Q: A phenylalanine lies open on the helical face of this target. What surrounds it, and what already sits against it?

A: The target is Wall-associated receptor kinase 5 from Heteroscleromorpha, or perhaps one domain of it. Around the phenylalanine lie leucines, valines and isoleucines, with a few charged residues at the edges. The starting design is a 90-residue minibinder that meets this face with a sheet and a long helix.

Target sequence: MYVAARVSHPNLLRFLGARLEGGMAILTEFMPTSLRALVNRRPRQRLPLEHILSIAIDVGRALNYLHNVTPDPIIHRDLSSANVLLQPSPDGGWLAKVSDYGTTNFQSQLQTENPGSPVYAAPESRNPALQTPKMDIYSFGVLLVEMCS
Starting design: SIEDGFKDIDPGSELLDARQLQLSKKKALRVPLFERKNGNKVVFIRKEKLKDGEWELKPQKTNTADPNEKSSSMEDIVELLEEAREEEGE

The predicted pose of the binder on its target:
Amino acid sequence: MYVAARVSHPNLLRFLGARLEGGMAILTEFMPTSLRALVNRRPRQRLPLEHILSIAIDVGRALNYLHNVTPDPIIHRDLSSANVLLQPSPDGGWLAKVSDYGTTNFQSQLQTENPGSPVYAAPESRNPALQTPKMDIYSFGVLLVEMCS
Amino acid sequence: SIEDGFKDIDPGSELLDARQLQLSKKKALRVPLFERKNGNKVVFIRKEKLKDGEWELKPQKTNTADPNEKSSSMEDIVELLEEAREEEGE
């Protein structure tokens, strides 16, 4: 059973199930867009401060939840703007949910390349023995910088 | 600047990126990203008061280890951001 099936939080992408026969497939709730799509939209539009703070708080709450799971805290290890999914809020802002938080294999299937993009992962992410919640905090900082650009 | 102040504490560090979010006439959120000489990457997320239209965020020491080893938990960061959002509405 994937870690995603054992956790629940309003700012974590909801796990709906998995298909194991005929190849692995993960089923999650639908989200219409991502933070990467929003930040990279053309023509370029700066995010209002209130949207930046709301998205950051949503993501931060998701990470805080994961870091406090017992008995074994969950470290995302690959937080990026592509893994922050967004849906419109009724008040004109965004509700953010973090995806890919439970499996390294799932994340490798969703990789995208963007030459010149910041590296989100801390150098120690390549060594499982060095992986701590601080890795996610650094990636969170990179995400904040990206939203401000 | 935050960038210059941190380099005074950790002179082998390199600034990778930095942003400032003005919250009000008197407050901003500052987010510098550094790479230390040993390859470790550091983020500094701090709410600070404006003085004379500029943010002054001065490091406490020249010892390079203190900012990293005192890093906030995600809970601390969320609380900081929630406070910033309430102040943005003022």

The phenylalanine is the target's Phe140. The binder's second helix covers it with Met74, Ile77 and Leu81, and Ile45 reaches it from the third strand. Below, each mutant is compared with the parent, meaning the best design so far; a mutant that comes out ahead becomes the next parent. The structures are computed, and every effect on binding described here comes from a structure prediction model, not from a laboratory test. Whether any of these designs really binds is unknown.

Q: Met74, on the binder's second helix, touches the target's Gly60, Leu63, Asn64, Ile137 and Phe140. What does valine in place of Met74 do?

A: The mutant comes out far behind in the prediction, and the parent stays. The model finds no placement it trusts, so new contacts can't be read. Valine is shorter than methionine and probably can't span so many neighbors.

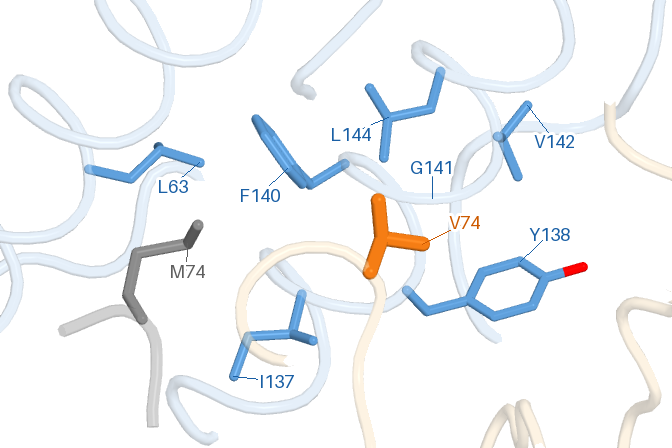
Valine in place of Met74, laid onto the parent's pose, with the old side chain gray, the new one orange and the target's Leu63, Ile137, Tyr138, Phe140, Gly141, Val142 and Leu144 blue. In every panel, a dashed line is a polar contact in that particular model; only those that persist from model to model count as bonds in the text.

Q: Near the end of the binder, Glu88 rests on the target's Leu49 and Leu53, with its charge close to the like charge of Glu50. What does glutamine in place of Glu88 do?

A: It comes out level with the parent in the prediction, so the parent stays. Gln88 keeps Leu49, gives up Leu53 and gains a hydrogen bond to Glu50, while Val31 picks up Gly141 and Val145. Easing the repulsion may simply offset the lost leucine contact.

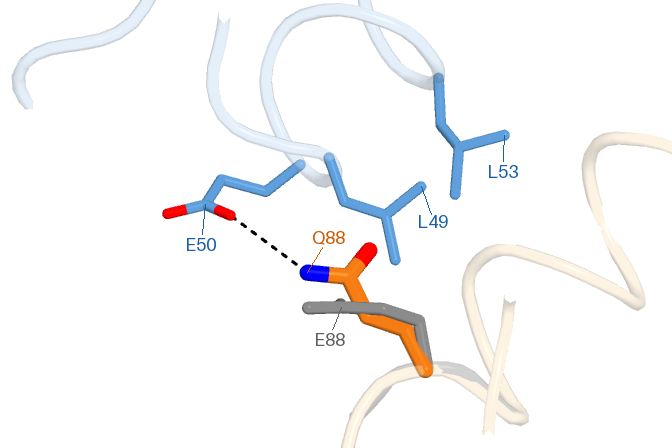
Glutamine in place of Glu88, with the target's Leu49, Glu50 and Leu53.

Q: Three helix residues change together: tyrosine in place of Met74, methionine in place of Ile77, and alanine in place of Leu81. Met74 has the contacts given above, Ile77 meets Ile137 and Phe140, and Leu81 meets Ala56, Ile57 and Phe140. How does the mutant fare?

A: Far behind the parent in the prediction, which is kept. No reliable pose emerges. Alanine probably leaves a gap where leucine was, but the three replacements can't be told apart here.

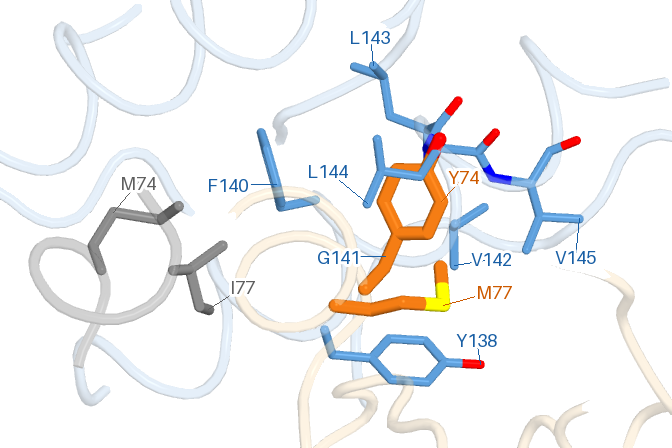
Tyrosine in place of Met74 and methionine in place of Ile77, laid onto the parent's pose, with the target's Tyr138, Phe140, Gly141, Val142, Leu143, Leu144 and Val145.

Q: On the strands, Leu23 touches the target's Leu49, Val31 touches Leu144, and Leu33 touches Val142 and Val145. What follows from glutamate in place of Leu23, alanine in place of Val31 and aspartate in place of Leu33?

A: In the prediction this mutant, too, comes out far behind, and the parent is unchanged. Its contacts are too uncertain to describe. Two acids facing a greasy surface are a likely cause, though no single replacement is isolated.

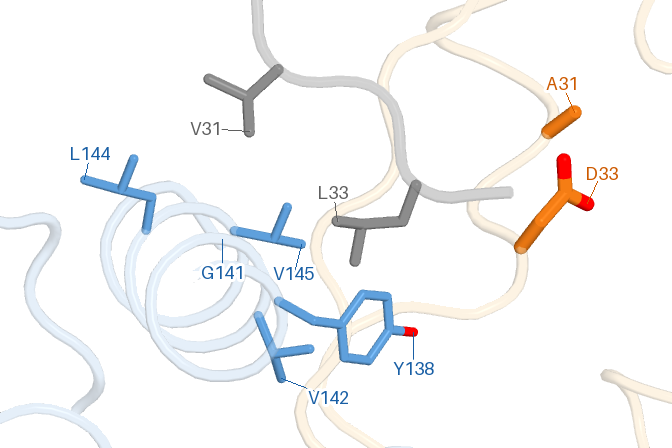
Aspartate in place of Leu33 and alanine in place of Val31, laid onto the parent's pose, with the target's Tyr138, Gly141, Val142, Leu144 and Val145.

Q: Asn40, on the third strand, only grazes the target's Glu124. On the helix, Glu82 rests on Ile57 and forms a salt bridge with Arg61. What do glutamate in place of Asn40 and glutamine in place of Glu82 do together?

A: The pair comes out far behind in the prediction, so the parent remains. The model offers no dependable interface. Both changes look unfavorable on charge: one sets an acid near an acid, the other gives up the salt bridge. Their shares stay unknown.

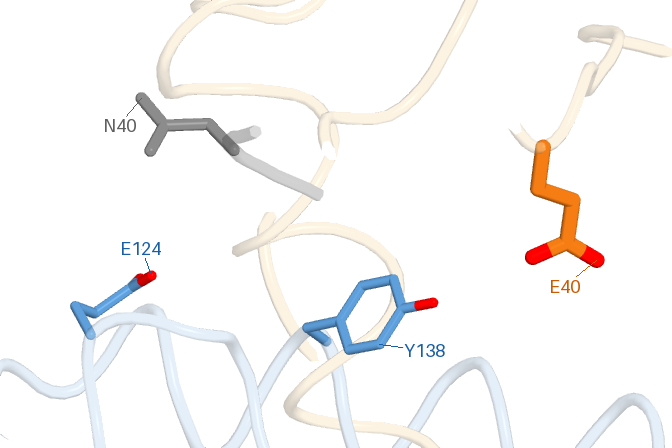
Glutamate in place of Asn40, laid onto the parent's pose, with the target's Glu124 and Tyr138.

Q: Arg19, on the first strand, lies against the target's Val145 and Cys148, while the backbone of Glu75 hydrogen-bonds to Asn64. What happens with alanine in place of Arg19 and aspartate in place of Glu75?

A: Again the prediction puts the mutant far behind, and the parent holds. There is no trustworthy pose to inspect. Alanine is much smaller than arginine and probably uncovers Val145 and Cys148, but the aspartate may contribute.

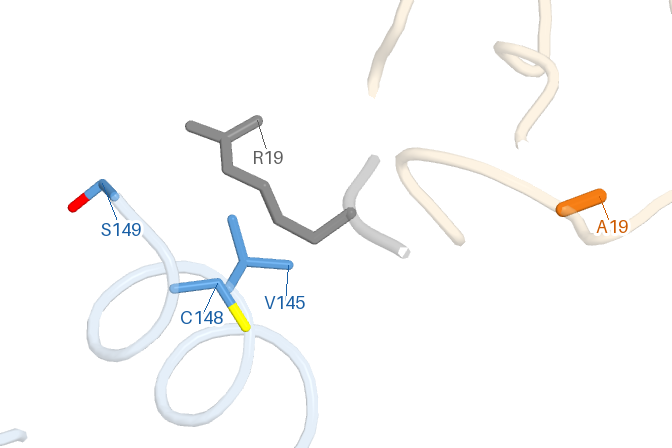
Alanine in place of Arg19, laid onto the parent's pose, with the target's Val145, Cys148 and Ser149.

Q: Leu81 sits on the helix against the target's Ala56, Ile57 and Phe140. What does isoleucine in place of Leu81 do on its own?

A: It comes out far behind in the prediction, leaving the parent in place. The model can't settle the complex. The two side chains are equally greasy and equal in size, so the difference probably lies in shape: isoleucine branches closer to the backbone.

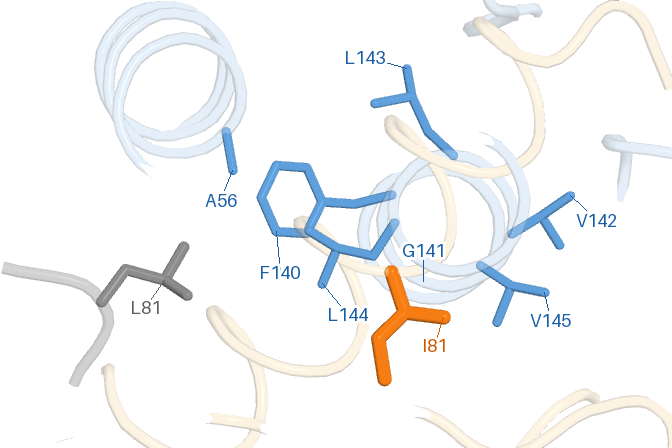
Isoleucine in place of Leu81, laid onto the parent's pose, with the target's Ala56, Phe140, Gly141, Val142, Leu143, Leu144 and Val145.

Q: Glutamine in place of Leu33, methionine in place of Lys41 and tyrosine in place of Met74 arrive together. Leu33 touches the target's Val142 and Val145, Lys41 touches Pro123 and Tyr138, and Met74 keeps its cluster around Phe140. What is the result?

A: The mutant comes out far behind in the prediction; the parent stands. Its interface can't be read with confidence. Polar glutamine probably suits the two valines less well than leucine, but nothing here separates it from its companions.

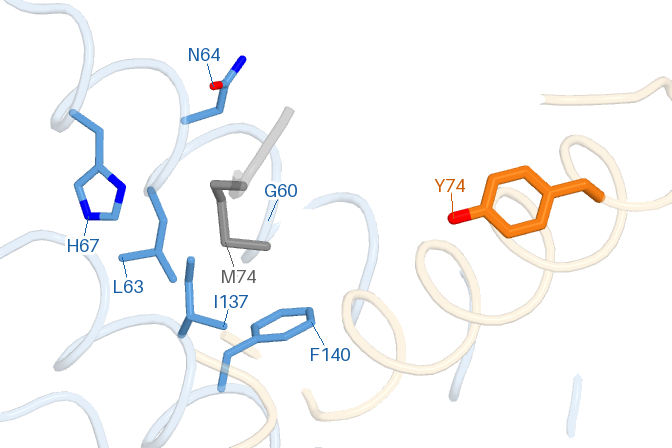
Tyrosine in place of Met74, laid onto the parent's pose, with the target's Gly60, Leu63, Asn64, His67, Ile137 and Phe140.

Q: Arg85, on the helix, rests on the target's Leu53 and Ile57 with its charge near that of Arg61. What if leucine replaces Arg85, along with glutamine in place of Arg19, which touches Val145 and Cys148, and leucine in place of Val31, which touches Leu144?

A: Far behind, says the prediction, and the parent is retained. The new contacts are unclear. Leucine at 85 would remove a repulsion, so the parent's contacts don't explain this result.

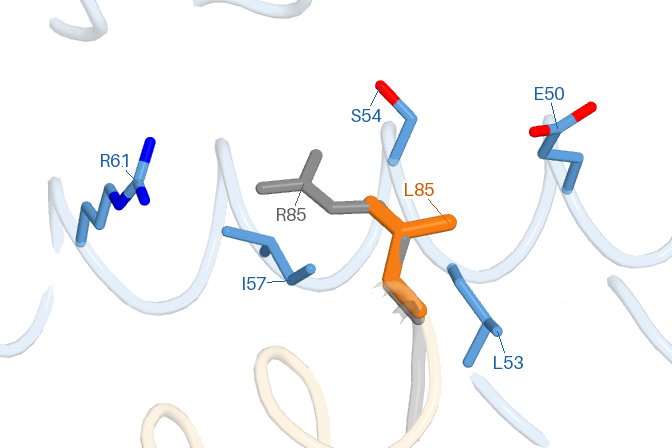
Leucine in place of Arg85, with the target's Glu50, Leu53, Ser54, Ile57 and Arg61.

Q: What does isoleucine in place of Arg19 do alone, on the first strand beside the target's Val145 and Cys148?

A: The mutant comes out plainly behind in the prediction, so the parent stays. No firm pose supports a list of contacts. Greasy neighbors might seem to welcome isoleucine; perhaps this spot favors a longer, polar chain.

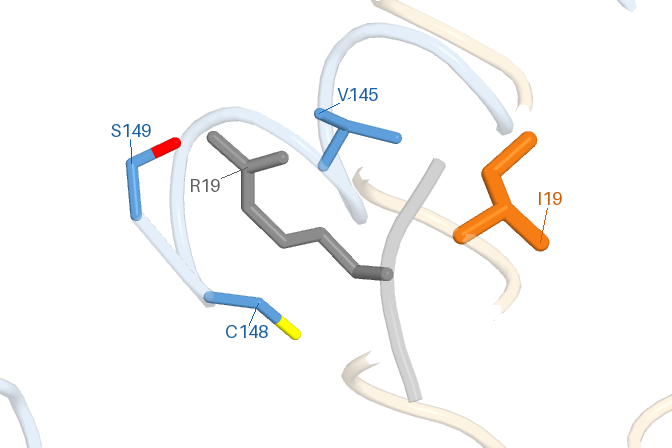
Isoleucine in place of Arg19, with the target's Val145, Cys148 and Ser149.

Q: Next come glutamate in place of Arg19, arginine in place of Lys41 and serine in place of Asn68. Arg19 touches the target's Val145 and Cys148, Lys41 touches Pro123 and Tyr138, and Asn68, in a loop, brushes Lys134. How does the trio do?

A: It comes out far behind in the prediction, and the parent is kept. The model gives no pose worth reading. Glutamate reverses the charge at 19, a possible cause that the other two replacements leave unproven.

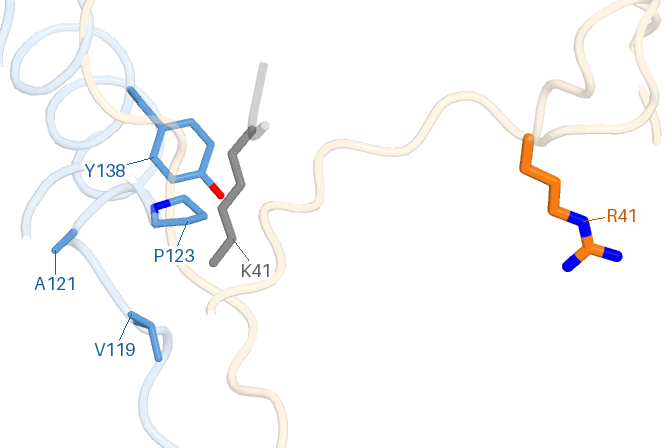
Arginine in place of Lys41, laid onto the parent's pose, with the target's Val119, Ala121, Pro123 and Tyr138.

Q: Lys37 sits in a binder loop with no steady contact to the target. What does glutamate in place of Lys37 do?

A: This mutant comes out ahead in the prediction and becomes the new parent. Glu37 doesn't touch the target steadily either. Elsewhere, Leu33 gains Tyr138 and Lys41 loses Pro123. These small shifts don't explain the gain.

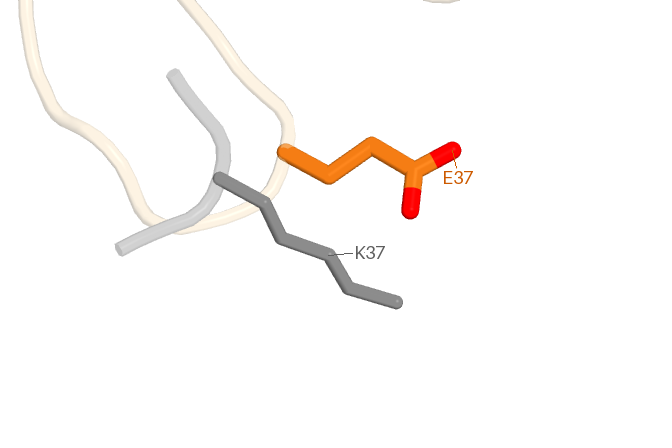
Glutamate in place of Lys37, with no target residue close enough to be drawn.

Q: From that parent, leucine goes in place of Val31, which lightly meets the target's Gly141, Leu144 and Val145, and leucine goes in place of the binder's Asn63, on the fifth strand, which has no steady contact. What changes?

A: The pair comes out ahead in the prediction, and both replacements are carried forward. Leu31 now rests on Leu144, and the binder's Leu63 reaches Ile137. Arg19 gains Ser149 and Met74 regains Ile137, while Ile45 loses Phe140, Ile77 loses Ile137 and Glu75 loses its backbone hydrogen bond to Asn64. Added greasy surface probably outweighs those losses, though the two leucines aren't separated.

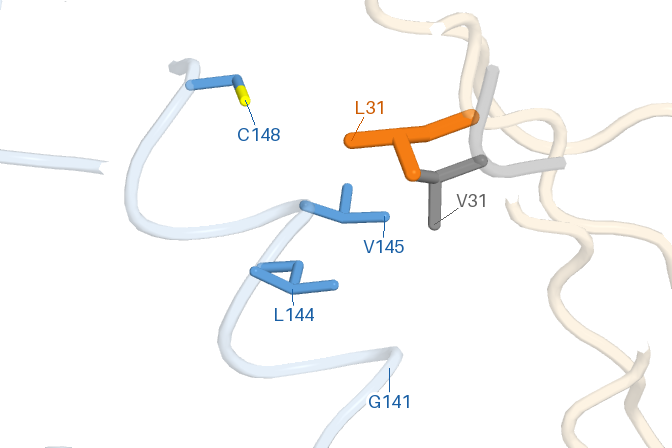
Leucine in place of Val31, with the target's Gly141, Leu144, Val145 and Cys148.

Q: Leu29, on the second strand, makes only slight contact with the target's Leu53. What does asparagine in place of Leu29 do?

A: It comes out far behind in the prediction, and the parent stays. The binder adopts a different pose, in which Asn29 has no steady target contact. So light a touch hardly accounts for the drop; perhaps a greasy residue here matters to the binder's own fold.

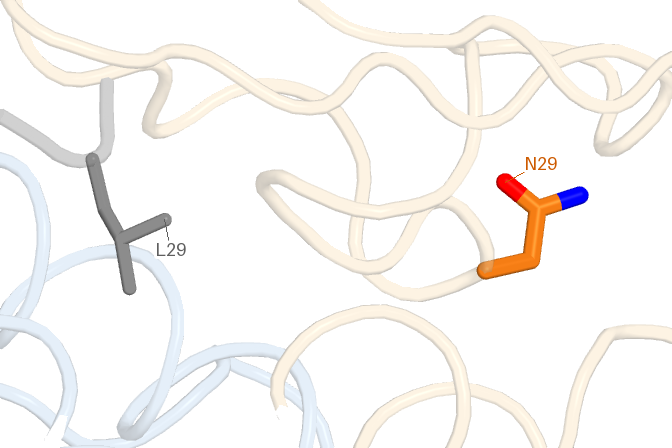
Asparagine in place of Leu29, with the old binder laid onto the new pose and no target residue close enough to be drawn.

Q: Ala65, in a loop, grazes the target's Met135 and Tyr138, while Leu81 keeps its contacts with Ala56, Ile57 and Phe140. What do glutamate in place of Ala65 and tyrosine in place of Leu81 do?

A: The mutant comes out far behind in the prediction, so the parent is unchanged. Its placement can't be trusted. Tyrosine is bulkier than leucine and may crowd the site, but glutamate could equally be at fault.

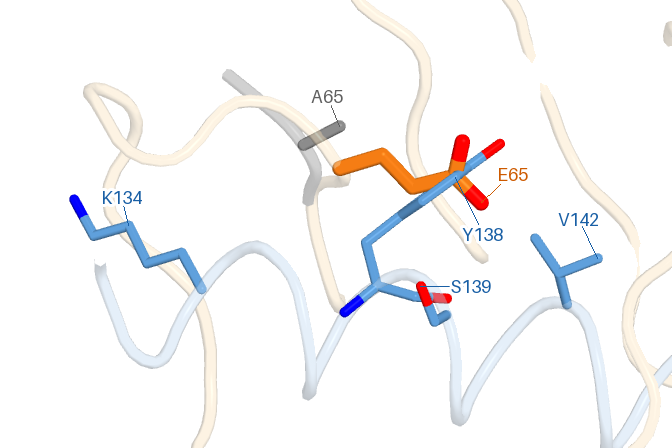
Glutamate in place of Ala65, laid onto the parent's pose, with the target's Lys134, Tyr138, Ser139 and Val142.

Q: Three replacements come next: glutamine in place of Arg19, asparagine in place of Gln22 and valine in place of Ile77. Arg19 touches the target's Val145, Cys148 and Ser149, Gln22 grazes Leu49, and Ile77 rests on Phe140. Where does this lead?

A: Ahead of the parent in the prediction, and all three are carried forward. Each new residue keeps the contacts of the old one. Leu31 also gains Cys148, and Ala65 gains Glu124. Glutamine may suit position 19 by staying long and polar without a charge, but the trio can't be divided.

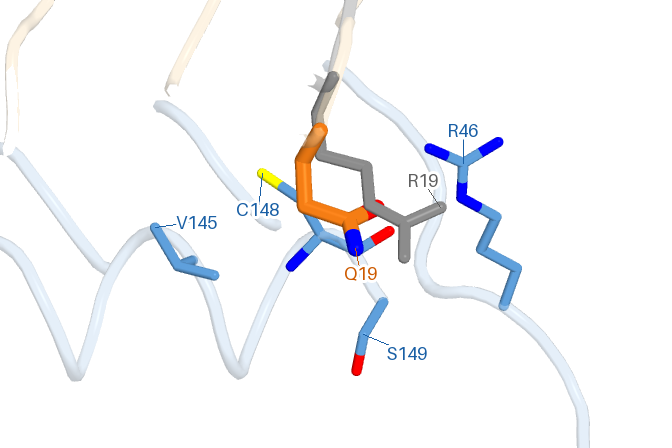
Glutamine in place of Arg19, with the target's Arg46, Val145, Cys148 and Ser149.

Q: In this parent Leu29 brushes the target's Leu53, Leu31 touches Leu144 and Cys148, and Ala65 touches Glu124 and Lys134. What comes of lysine in place of Leu29, isoleucine in place of Leu31 and arginine in place of Ala65?

A: The prediction places the mutant far behind, and the parent remains. No secure pose is found. A charged lysine where leucine stood is a plausible burden, yet the blame can't be assigned.

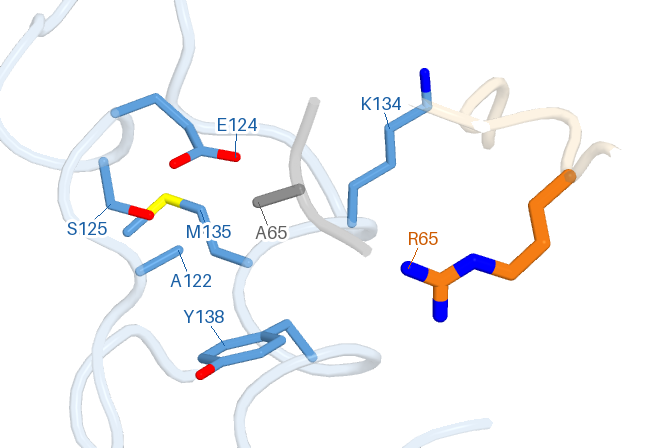
Arginine in place of Ala65, laid onto the parent's pose, with the target's Ala122, Glu124, Ser125, Lys134, Met135 and Tyr138.

Q: What about proline in place of Ala65, aspartate in place of Ser72 and lysine in place of Arg85? Ala65 touches the target's Glu124 and Lys134, Ser72 skims Ile137, and Arg85 rests on Leu53 and Ile57 near the like-charged Arg61.

A: Together they come out far behind in the prediction, and the parent is kept. The interface is left undefined. Proline is rigid and may disturb the loop, though the other two replacements remain possible causes.

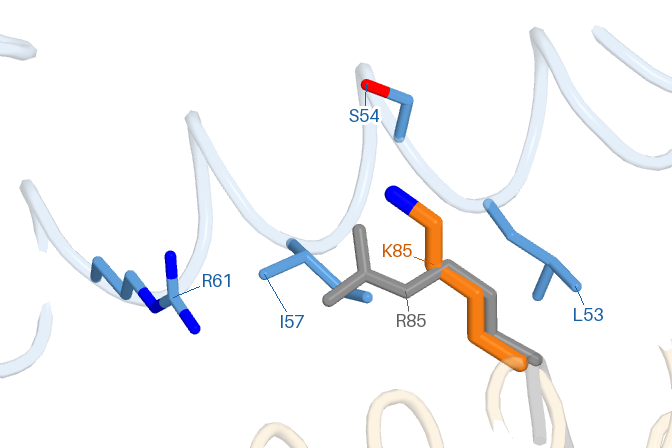
Lysine in place of Arg85, with the target's Leu53, Ser54, Ile57 and Arg61.

Q: Glu75 now only grazes the target's Asn64, and Leu81 still touches Ala56, Ile57 and Phe140. What do lysine in place of Glu75 and valine in place of Leu81 do?

A: The mutant comes out plainly behind in the prediction, so the parent stays. The backbone of Lys75 hydrogen-bonds to Asn64, but Val81 loses Ala56, Leu31 loses Cys148, and Ala65 loses both Glu124 and Lys134. The smaller valine probably fills the site less well, though lysine's part is unknown.

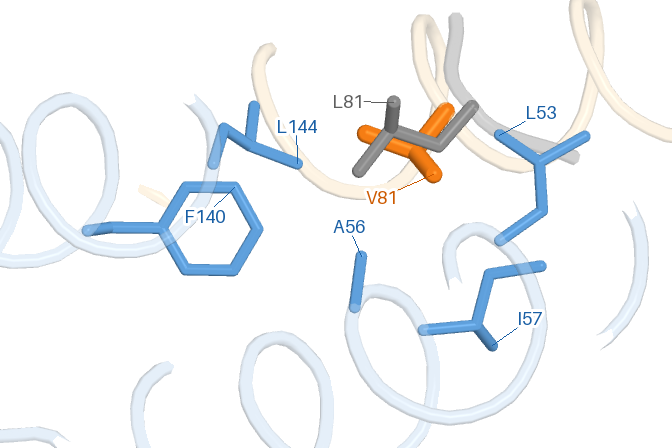
Valine in place of Leu81, with the target's Leu53, Ala56, Ile57, Phe140 and Leu144.

Q: Which design finishes as the best?

A: The one with glutamine at 19, asparagine at 22, leucine at 31, glutamate at 37, leucine at 63 and valine at 77. It comes out far ahead of the starting design in the prediction, with a confidently modelled interface.

Final design: SIEDGFKDIDPGSELLDAQQLNLSKKKALRLPLFERENGNKVVFIRKEKLKDGEWELKPQKTLTADPNEKSSSMEDVVELLEEAREEEGE

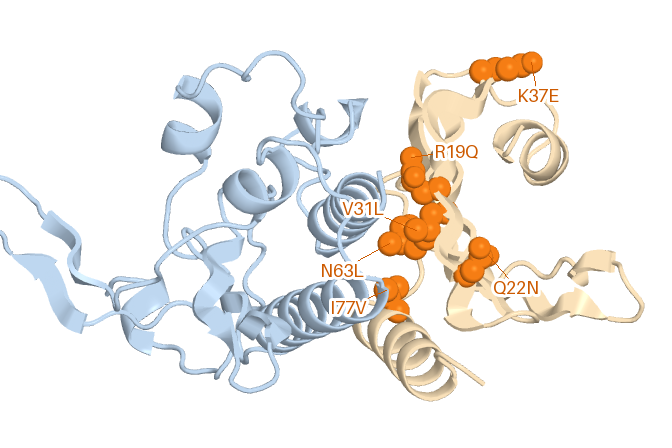
The whole final complex, with the target pale blue, the binder pale orange and the side chains that differ from the start shown as orange spheres.

Q: What does this target want from a binder?

A: The predictions favor a greasy helix face against Phe140 and its neighbors. Leucine at 81 is the firmest case: isoleucine alone falls far behind, and alanine, tyrosine and valine fall behind in company. Methionine at 74 also looks important, since valine alone fails badly in the model. Position 77 tolerates valine.

On the strands, leucine at 31 and 63 appears in a favorable pair, and leucine at 33 is best kept, since both polar replacements there sit in mutants that fall behind. Leucine at 29 deserves keeping despite its faint contact. Position 19 seems to prefer a long polar chain to isoleucine, but glutamine does well there only in the later parent, with other changes.

At the edges, the predictions favor keeping Glu82 opposite the target's Arg61, and Arg85 despite its like charge. Small Ala65 should stay beside Glu124 and Lys134, because glutamate, arginine and proline there all belong to mutants that fall far behind. Position 88 accepts glutamate or glutamine equally. Glutamate at 37 helps for reasons the contacts don't show. Above all, avoid acids facing the greasy surface and undersized side chains at 74 and 81.